The target is a lipid/polyisoprenoid-binding YceI-like domain-containing protein from Actinomycetes. Its site consists mostly of hydrophobic loop residues, with a polar edge that is partly helical. The binder is a nanobody, numbered sequentially along its chain.

Target sequence: MSTIQIASGQYTLDPVRSTVGFQRKTFWGLMAVKGVFGSVEGRGTVDADGTAEGGLVVDVTSIDSKHTKRDTHLRSKDMLDAESFPKITFDAERITPTGSSTAEVEGRLTVRGTSRKLSYPVSFKKQGTDAVVLRGAVTIDPAQFGLKNPLGMMKGPAVIDLDLRFTA

Starting nanobody: EVQLVESGGGLVQPGGSLTLSCAASGFTVSEYANAWYRQAPGKKRELVAGVISPGSTKYMDSVKGRFTISRDNAKNSVYLQMNSLRAEDTAVYYCAAVDPEDPFPLYWGQGTLVTVSS

The two are predicted to dock like this:
């Protein structure tokens, strides 16, 4: 099976064609809340050996779950505390190919001022000569970042959905 | 203003049954999500049962098959039918209401004590 090679060099996230989505169950697990962050930035460097590194910055105030009151609560001090911590960041310290269209991302996620190491698989696809799309789903425990769960209203992890387009 | 008043607690022997009632005012119970929580001495308050709409209910594992949450729209009330009671069910039981469009904060009643003792 051929390996799809990504050209080495510097890449920048296309914020219009990229999405960072999230979902989590609420109402004791009976309902899912889904949304996106409307403002994201990122960069990447692909090294000659096919490994990469980079980063992603998300503006917390751009959260959009399609419900105004819920978005206000998500930005509040008990949740993401956007006033004190306006950015969520992921520092992709190492991205290592694991197959012809798959890679393992290792890095640090910072939410609400707390940083945690995490590792997750992604798929990637070359688009044209100078673009790449990364897709992945990342499971996180929001309690590790200080997000409150008043009386068990929320159940299970948060899932972050990545559909990121990078161009050279 | 939202008010919730629980009743129906008391002393019951193991294996017995009780029905807890929660009378609501200031809102229509069918337009809210409703829940029963309980707090045993020295423990944190925990979900017992919740309902968001017909057919969408949640029970804690230890009460599944023994407890049933229900609503009576004509009386604007929420109920918890408790069967096959065990000593571990001893707690103060609280009715809670949650606006589905603004799920924080939860609104609470003052609680009703259930004691299961032989």
């Amino acid at each position: 099976m051929s390996t799809i090679q990504i050209a080495s060099g510097q890449y920048t996230l296309d914020p219009v064609r990229s999405t960072v989505g999230f979902q989590r169950k609420t109402f004791w697990g009976l309902m899912a809340v889904k949304g996106v962050f409307g403002s994201v930035e990122g960069r990447g460097t692909v090294d000659a050996d096919g490994t990469a590194e980079g980063g992603l910055v998300v503006d917390v105030t751009s959260i959009d779950s399609k419900h105004t009151k819920r978005d206000t609560h998500l930005r509040s001090k008990d949740m993401l505390d956007a006033e004190s911590f306006p950015k969520i960041t992921f520092d992709a310290e190492r991205i290592t190919p694991t197959g012809s269209s798959t890679a393992e991302v290792e890095g640090r996620l910072t939410v609400r001022g707390t940083s945690r190491k995490l590792s997750y698989p992604v798929s990637f696809k070359k688009q044209g000569t100078d673009a790449v799309v990364l897709r992945g789903a990342v499971t996180i425990d929001p309690a590790q970042f200080g997000l409150k769960n008043p009386l068990g209203m929320m159940k299970g992890p948060a899932v972050i959905d990545l559909d990121l387009r990078f161009t050279a | 203003e939202v008010q919730l008043v629980e009743s129906g607690g008391g002393l019951v022997q193991p294996g017995g049954s009780l029905t807890l009632s929660c009378a609501a005012s200031g809102f229509t119970v069918s337009e809210y999500a409703n829940a029963w929580y309980r707090q045993a001495p020295g423990k944190k308050r925990e979900l017992v049962a919740g309902v968001i709409s017909p057919g969408s209910t949640k029970y804690m594992d230890s009460v599944k098959g023994r407890f049933t949450i229900s609503r009576d729209n004509a009386k604007n009330s929420v109920y918890l039918q408790m069967n096959s009671l065990r000593a571990e069910d001893t707690a103060v039981y609280y009715c809670a209401a949650v606006d589905p469009e603004d799920p924080f904060p939860l609104y609470w009643g003052q609680g009703t004590l259930v004691t299961v003792s032989s």

At the start, target F27, W28 and L30 lie against the nanobody's CDR loops and framework. Binder Y37 hydrogen-bonds to target W28 and the backbone of target L151, while CDR3 reaches target H67, K69, H73 and M153. All structures and outcomes here are computational predictions, and real binding may differ.

## Round 1: positions 57 and 100

With T to I at position 57 and P to Y at position 100, the modelled interface improves. Binder residue 57 only grazes target L30 in either form. Proline 100 hardly reaches target F27, whereas tyrosine rests against both F27 and M31, making the aromatic ring the likelier contributor. Both replacements enter the baseline, the best design so far, on which each round builds.

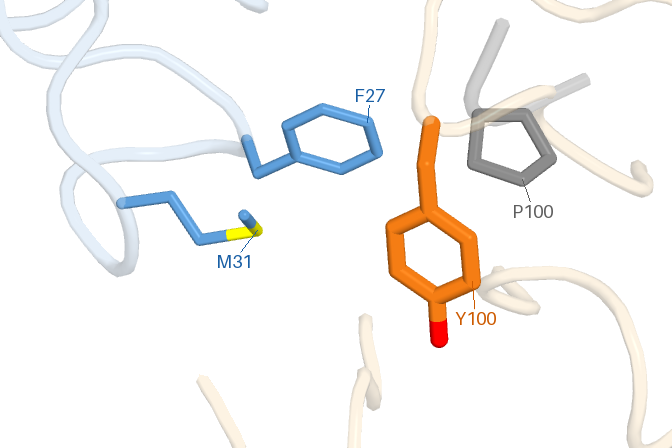
P to Y at position 100 beside target F27 and M31, with the old side chain gray, the new one orange and target residues blue. In every panel, a dashed line is a polar contact in that particular model; some don't hold up in repeat predictions, and the text doesn't count them.

## Round 2: position 52

Replacing I with L at position 52 leaves computed binding about level. Both isomers cover target F27, L30 and M31, suggesting that the exact branching matters little. A new backbone hydrogen bond between binder E101 and target R70 brings no evident benefit, and the baseline keeps isoleucine.

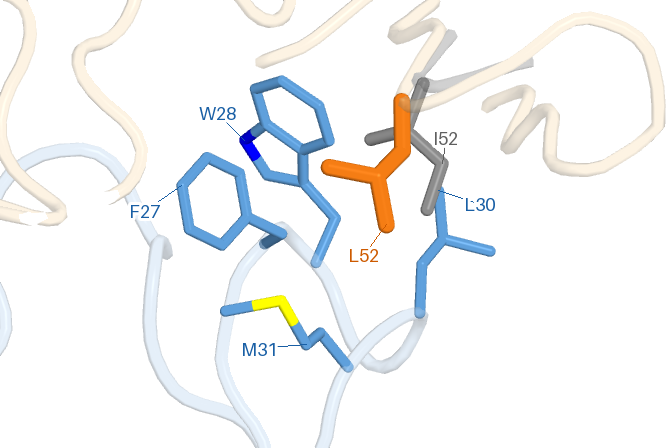
I to L at position 52, with target F27, W28, L30 and M31.

## Round 3: positions 50, 52 and 104

The combination of G to L at position 50, I to M at position 52 and F to Y at position 104 scores far below the baseline. The nanobody can no longer be placed reliably, so its new contacts are unknown. Glycine 50 lies just within reach of target W28 and L30, and leucine may crowd them, although any of the three replacements could contribute.

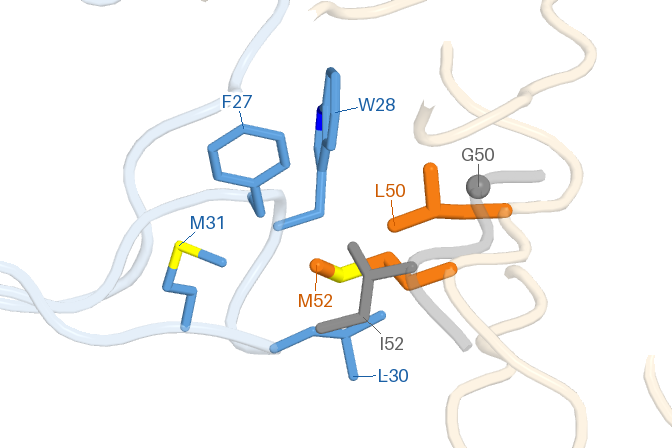
G to L at position 50 and I to M at position 52, with target F27, W28, L30 and M31.

## Round 4: positions 50 and 52

G to A at position 50 with I to V at position 52 makes no appreciable difference. Alanine meets target W28, while the shorter valine keeps target L30 and M31 but gives up F27. Binder V98 also gains target M153. These small shifts may offset one another, and the baseline stands.

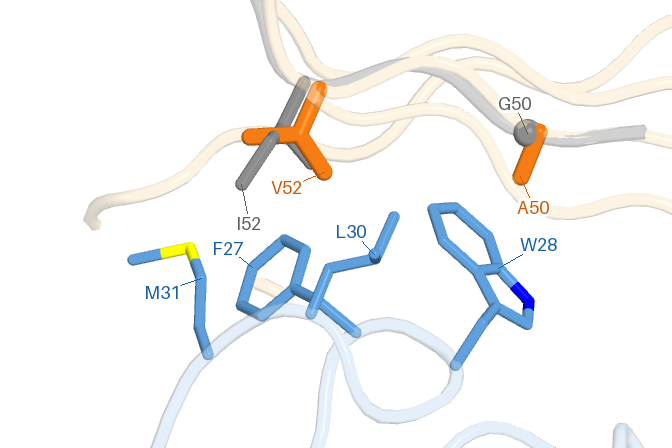
G to A at position 50 and I to V at position 52, near target F27, W28, L30 and M31.

## Round 5: position 54

After P to D at position 54, computed binding goes up. Neither residue has a lasting contact with the target, but nearby binder S56 now settles against target L30. Removing proline's backbone constraint may let CDR2 sit more favorably. D54 joins the baseline.

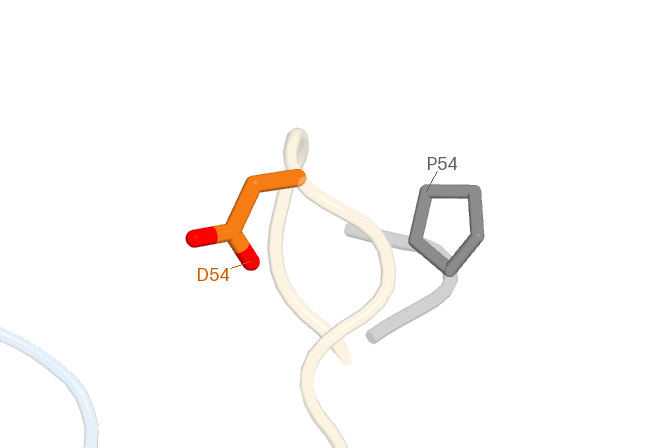
P to D at position 54, with the old binder laid onto the new pose and no target residue near enough to draw.

## Round 6: position 52

On its own, I to V at position 52 scores level with the baseline and is not retained. Valine here reaches target F27, L30 and M31 just as isoleucine does, so the extra carbon appears dispensable.

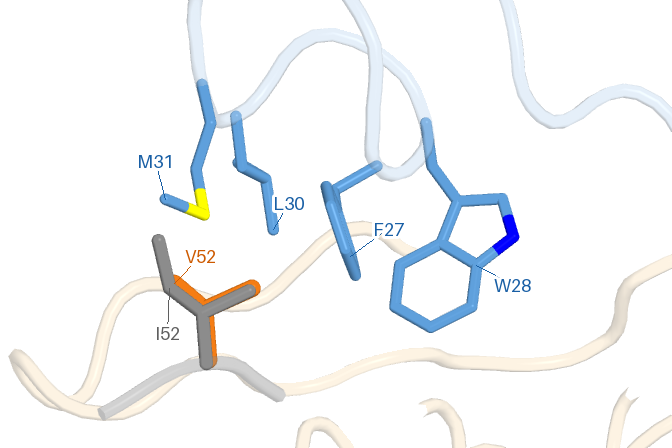
I to V at position 52, with target F27, W28, L30 and M31.

## Round 7: positions 56, 103 and 104

With S to W at position 56, P to W at position 103 and F to K at position 104, the modelled interface deteriorates. Binder W56 stays on target L30, and W103 extends beyond target F27 to T26, V33, R70, H73, L74 and M154. Lysine 104 keeps target H73 but loses P150 and M153, while binder A33 and V98 come away from target W28. Those hydrophobic losses may outweigh both the wider reach and a new salt bridge from binder D99 to target K69.

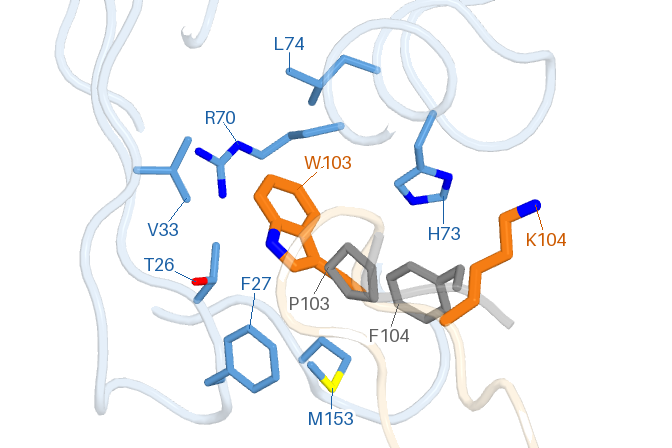
P to W at position 103 and F to K at position 104, among target T26, F27, V33, R70, H73, L74 and M153.

## Round 8: positions 58 and 98

K to D at position 58 and V to W at position 98 send computed binding sharply down. Aspartate still touches target W28 and L30 and removes a positive charge near target K155, which ought to be favorable. Tryptophan 98, however, trades target W28 for M153, and binder A33 also loses W28. The large ring may disturb the fit, though its effect is not isolated.

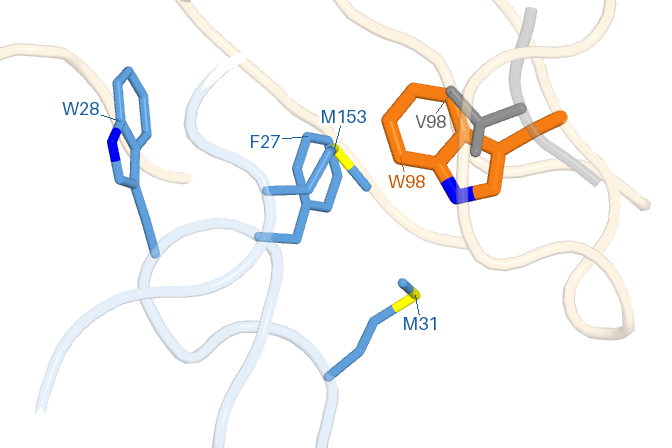
V to W at position 98, with target F27, W28, M31 and M153.

## Round 9: positions 33, 35 and 58

A variant with A to Y at position 33, A to M at position 35 and K to D at position 58 scores far below the baseline. No dependable bound arrangement emerges. Both alanines lie against target W28 in the baseline, so larger residues plausibly take the space its ring needs. The aspartate may also contribute.

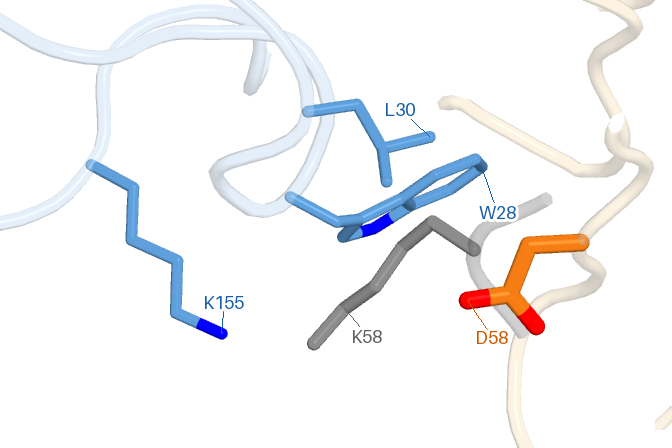
K to D at position 58, with target W28, L30 and K155.

## Round 10: position 104

Following F to M at position 104, computed binding holds steady. Phenylalanine presses on target H73, P150 and M153, whereas methionine merely brushes these and L151. Close aromatic packing thus seems unnecessary here, at least with another hydrophobic residue in its place. The baseline retains F104.

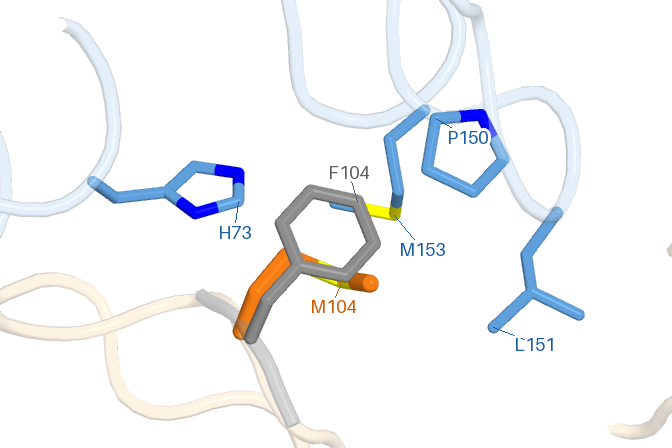
F to M at position 104, with target H73, P150, L151 and M153.

## Round 11: positions 99 and 102

With D to I at position 99 and D to E at position 102, the modelled interface deteriorates greatly. Binder residue 99 loses its faint contact with target F27, and glutamate 102 only skims target K69, against which aspartate sits closely. Binder I52 and F104 also lose target M31 and M153, respectively. The aspartates may help shape CDR3, but the contacts do not fully explain so large a drop.

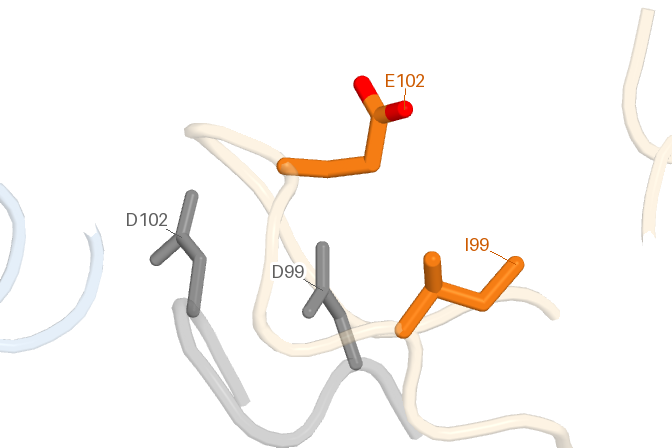
D to I at position 99 and D to E at position 102, with the old binder laid onto the new pose and no target residue near enough to draw.

## Round 12: positions 35 and 58

When A to I at position 35 accompanies K to Y at position 58, computed binding goes down steeply. Both new residues touch target W28, but position 58 loses target L30, and binder Y37 loses its hydrogen bonds to target W28 and L151. The added bulk probably shifts the target away from Y37.

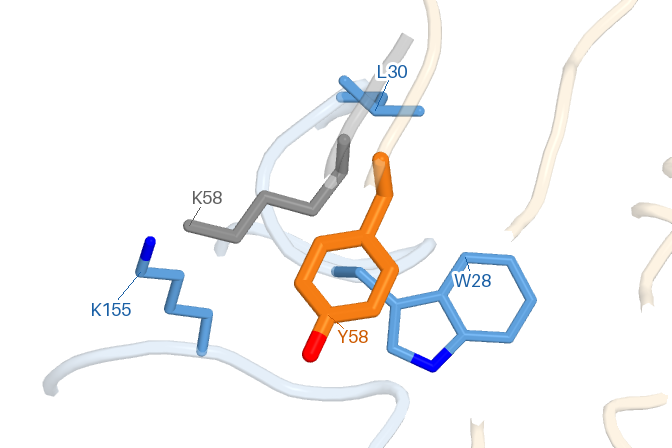
K to Y at position 58, with target W28, L30 and K155.

## Round 13: positions 52, 58 and 106

Together, I to V at position 52, K to V at position 58 and L to F at position 106 score above the baseline. Binder V52 keeps the same partners. Valine 58 preserves contact with target W28 and L30 without placing a like charge near K155. Leucine 106 meets only target L151, while phenylalanine spans W28, L151 and M153. Since V52 alone is neutral, the gain probably comes from position 58, 106 or both. All three are carried forward.

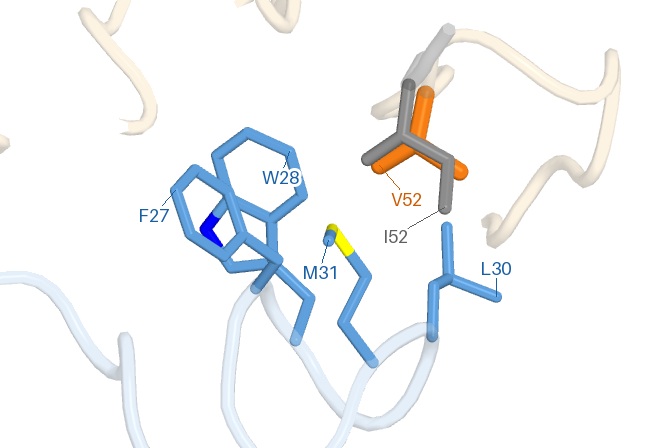
I to V at position 52, beside target F27, W28, L30 and M31.

## Round 14: positions 58, 98 and 102

V to G at position 58, V to A at position 98 and D to R at position 102 take computed binding far down. The resulting complex is too uncertain to interpret. Judging from the baseline, trimming both valines removes hydrophobic surface around target W28, and arginine replaces the salt bridge to target K69 with likely repulsion.

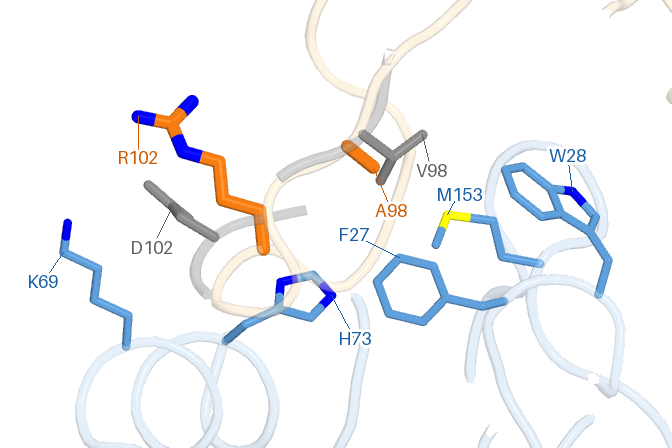
V to A at position 98 and D to R at position 102, with target F27, W28, K69, H73 and M153.

## Round 15: positions 34, 56 and 104

With N to F at position 34, S to N at position 56 and F to S at position 104, the design scores below the baseline. Binder residue 34 remains marginal to target W28, and residue 56 loosens from target L30. Serine 104 meets target H73 instead of P150 and M153, while binder F106 loses target W28. Reduced hydrophobic contact is a plausible cause.

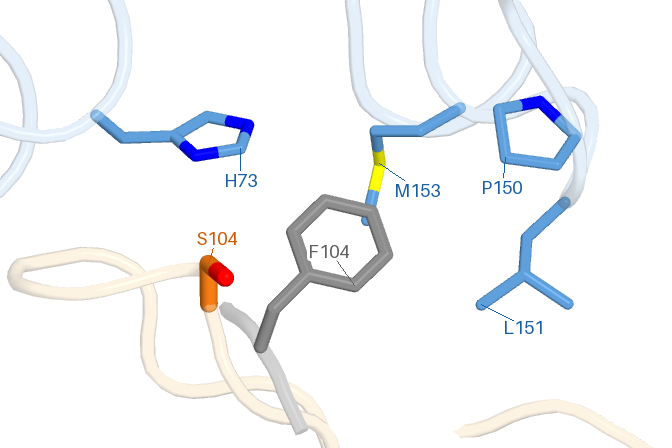
F to S at position 104, with target H73, P150, L151 and M153.

## Round 16: positions 34 and 106

After N to T at position 34 and F to L at position 106, the modelled interface deteriorates. Threonine, like asparagine, only grazes target W28. Leucine keeps target L151 but gives up W28 and M153, and binder E101 loses its backbone hydrogen bond to target H67. This supports a role for the ring at 106, although position 34 may share responsibility.

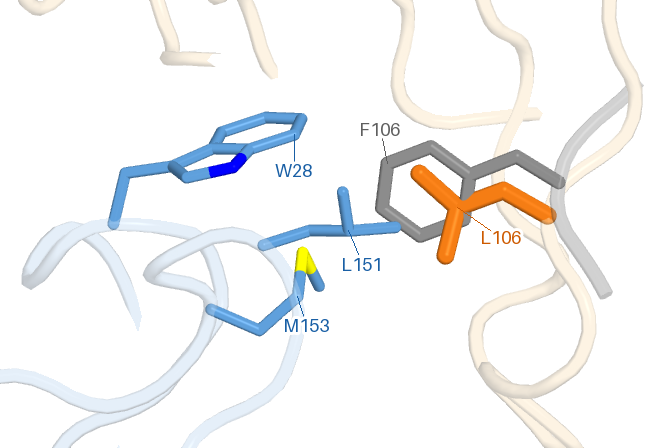
F to L at position 106, with target W28, L151 and M153.

## What the predictions favor

The best design comes from round 13 and scores far above the start, with a confidently predicted interface. It differs from the start by V52, D54, I57, V58, Y100 and F106.

Final nanobody: EVQLVESGGGLVQPGGSLTLSCAASGFTVSEYANAWYRQAPGKKRELVAGVVSDGSIVYMDSVKGRFTISRDNAKNSVYLQMNSLRAEDTAVYYCAAVDYEDPFPFYWGQGTLVTVSS

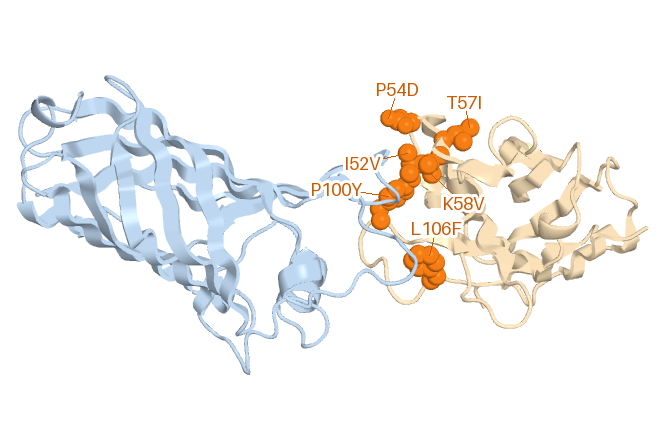
The whole final complex, with the target pale blue, the binder pale orange and side chains that differ from the start as orange spheres.

The predictions favor a close hydrophobic fit around target F27, W28 and L30. On the binder, this means small residues at 33, 35 and 50, an aliphatic one at 52 (I, L or V), valines at 58 and 98, and Y37 with its hydrogen bonds intact. Aromatic rings suit position 100, over target F27 and M31, and position 106, across target W28, L151 and M153. Binder position 104 accepts phenylalanine or methionine. At the polar edge, binder E101 hydrogen-bonds to target H67 and binder D102 pairs with target K69. Aspartate is preferred to proline at binder position 54, apparently through an indirect effect.

The features to avoid are less certain, because each appears alongside other replacements. The predictions disfavor designs with added bulk at 33, 35, 50 or 98, trimmed side chains at 58 and 98, lysine or serine at 104, or replacement of the aspartates at 99 and 102.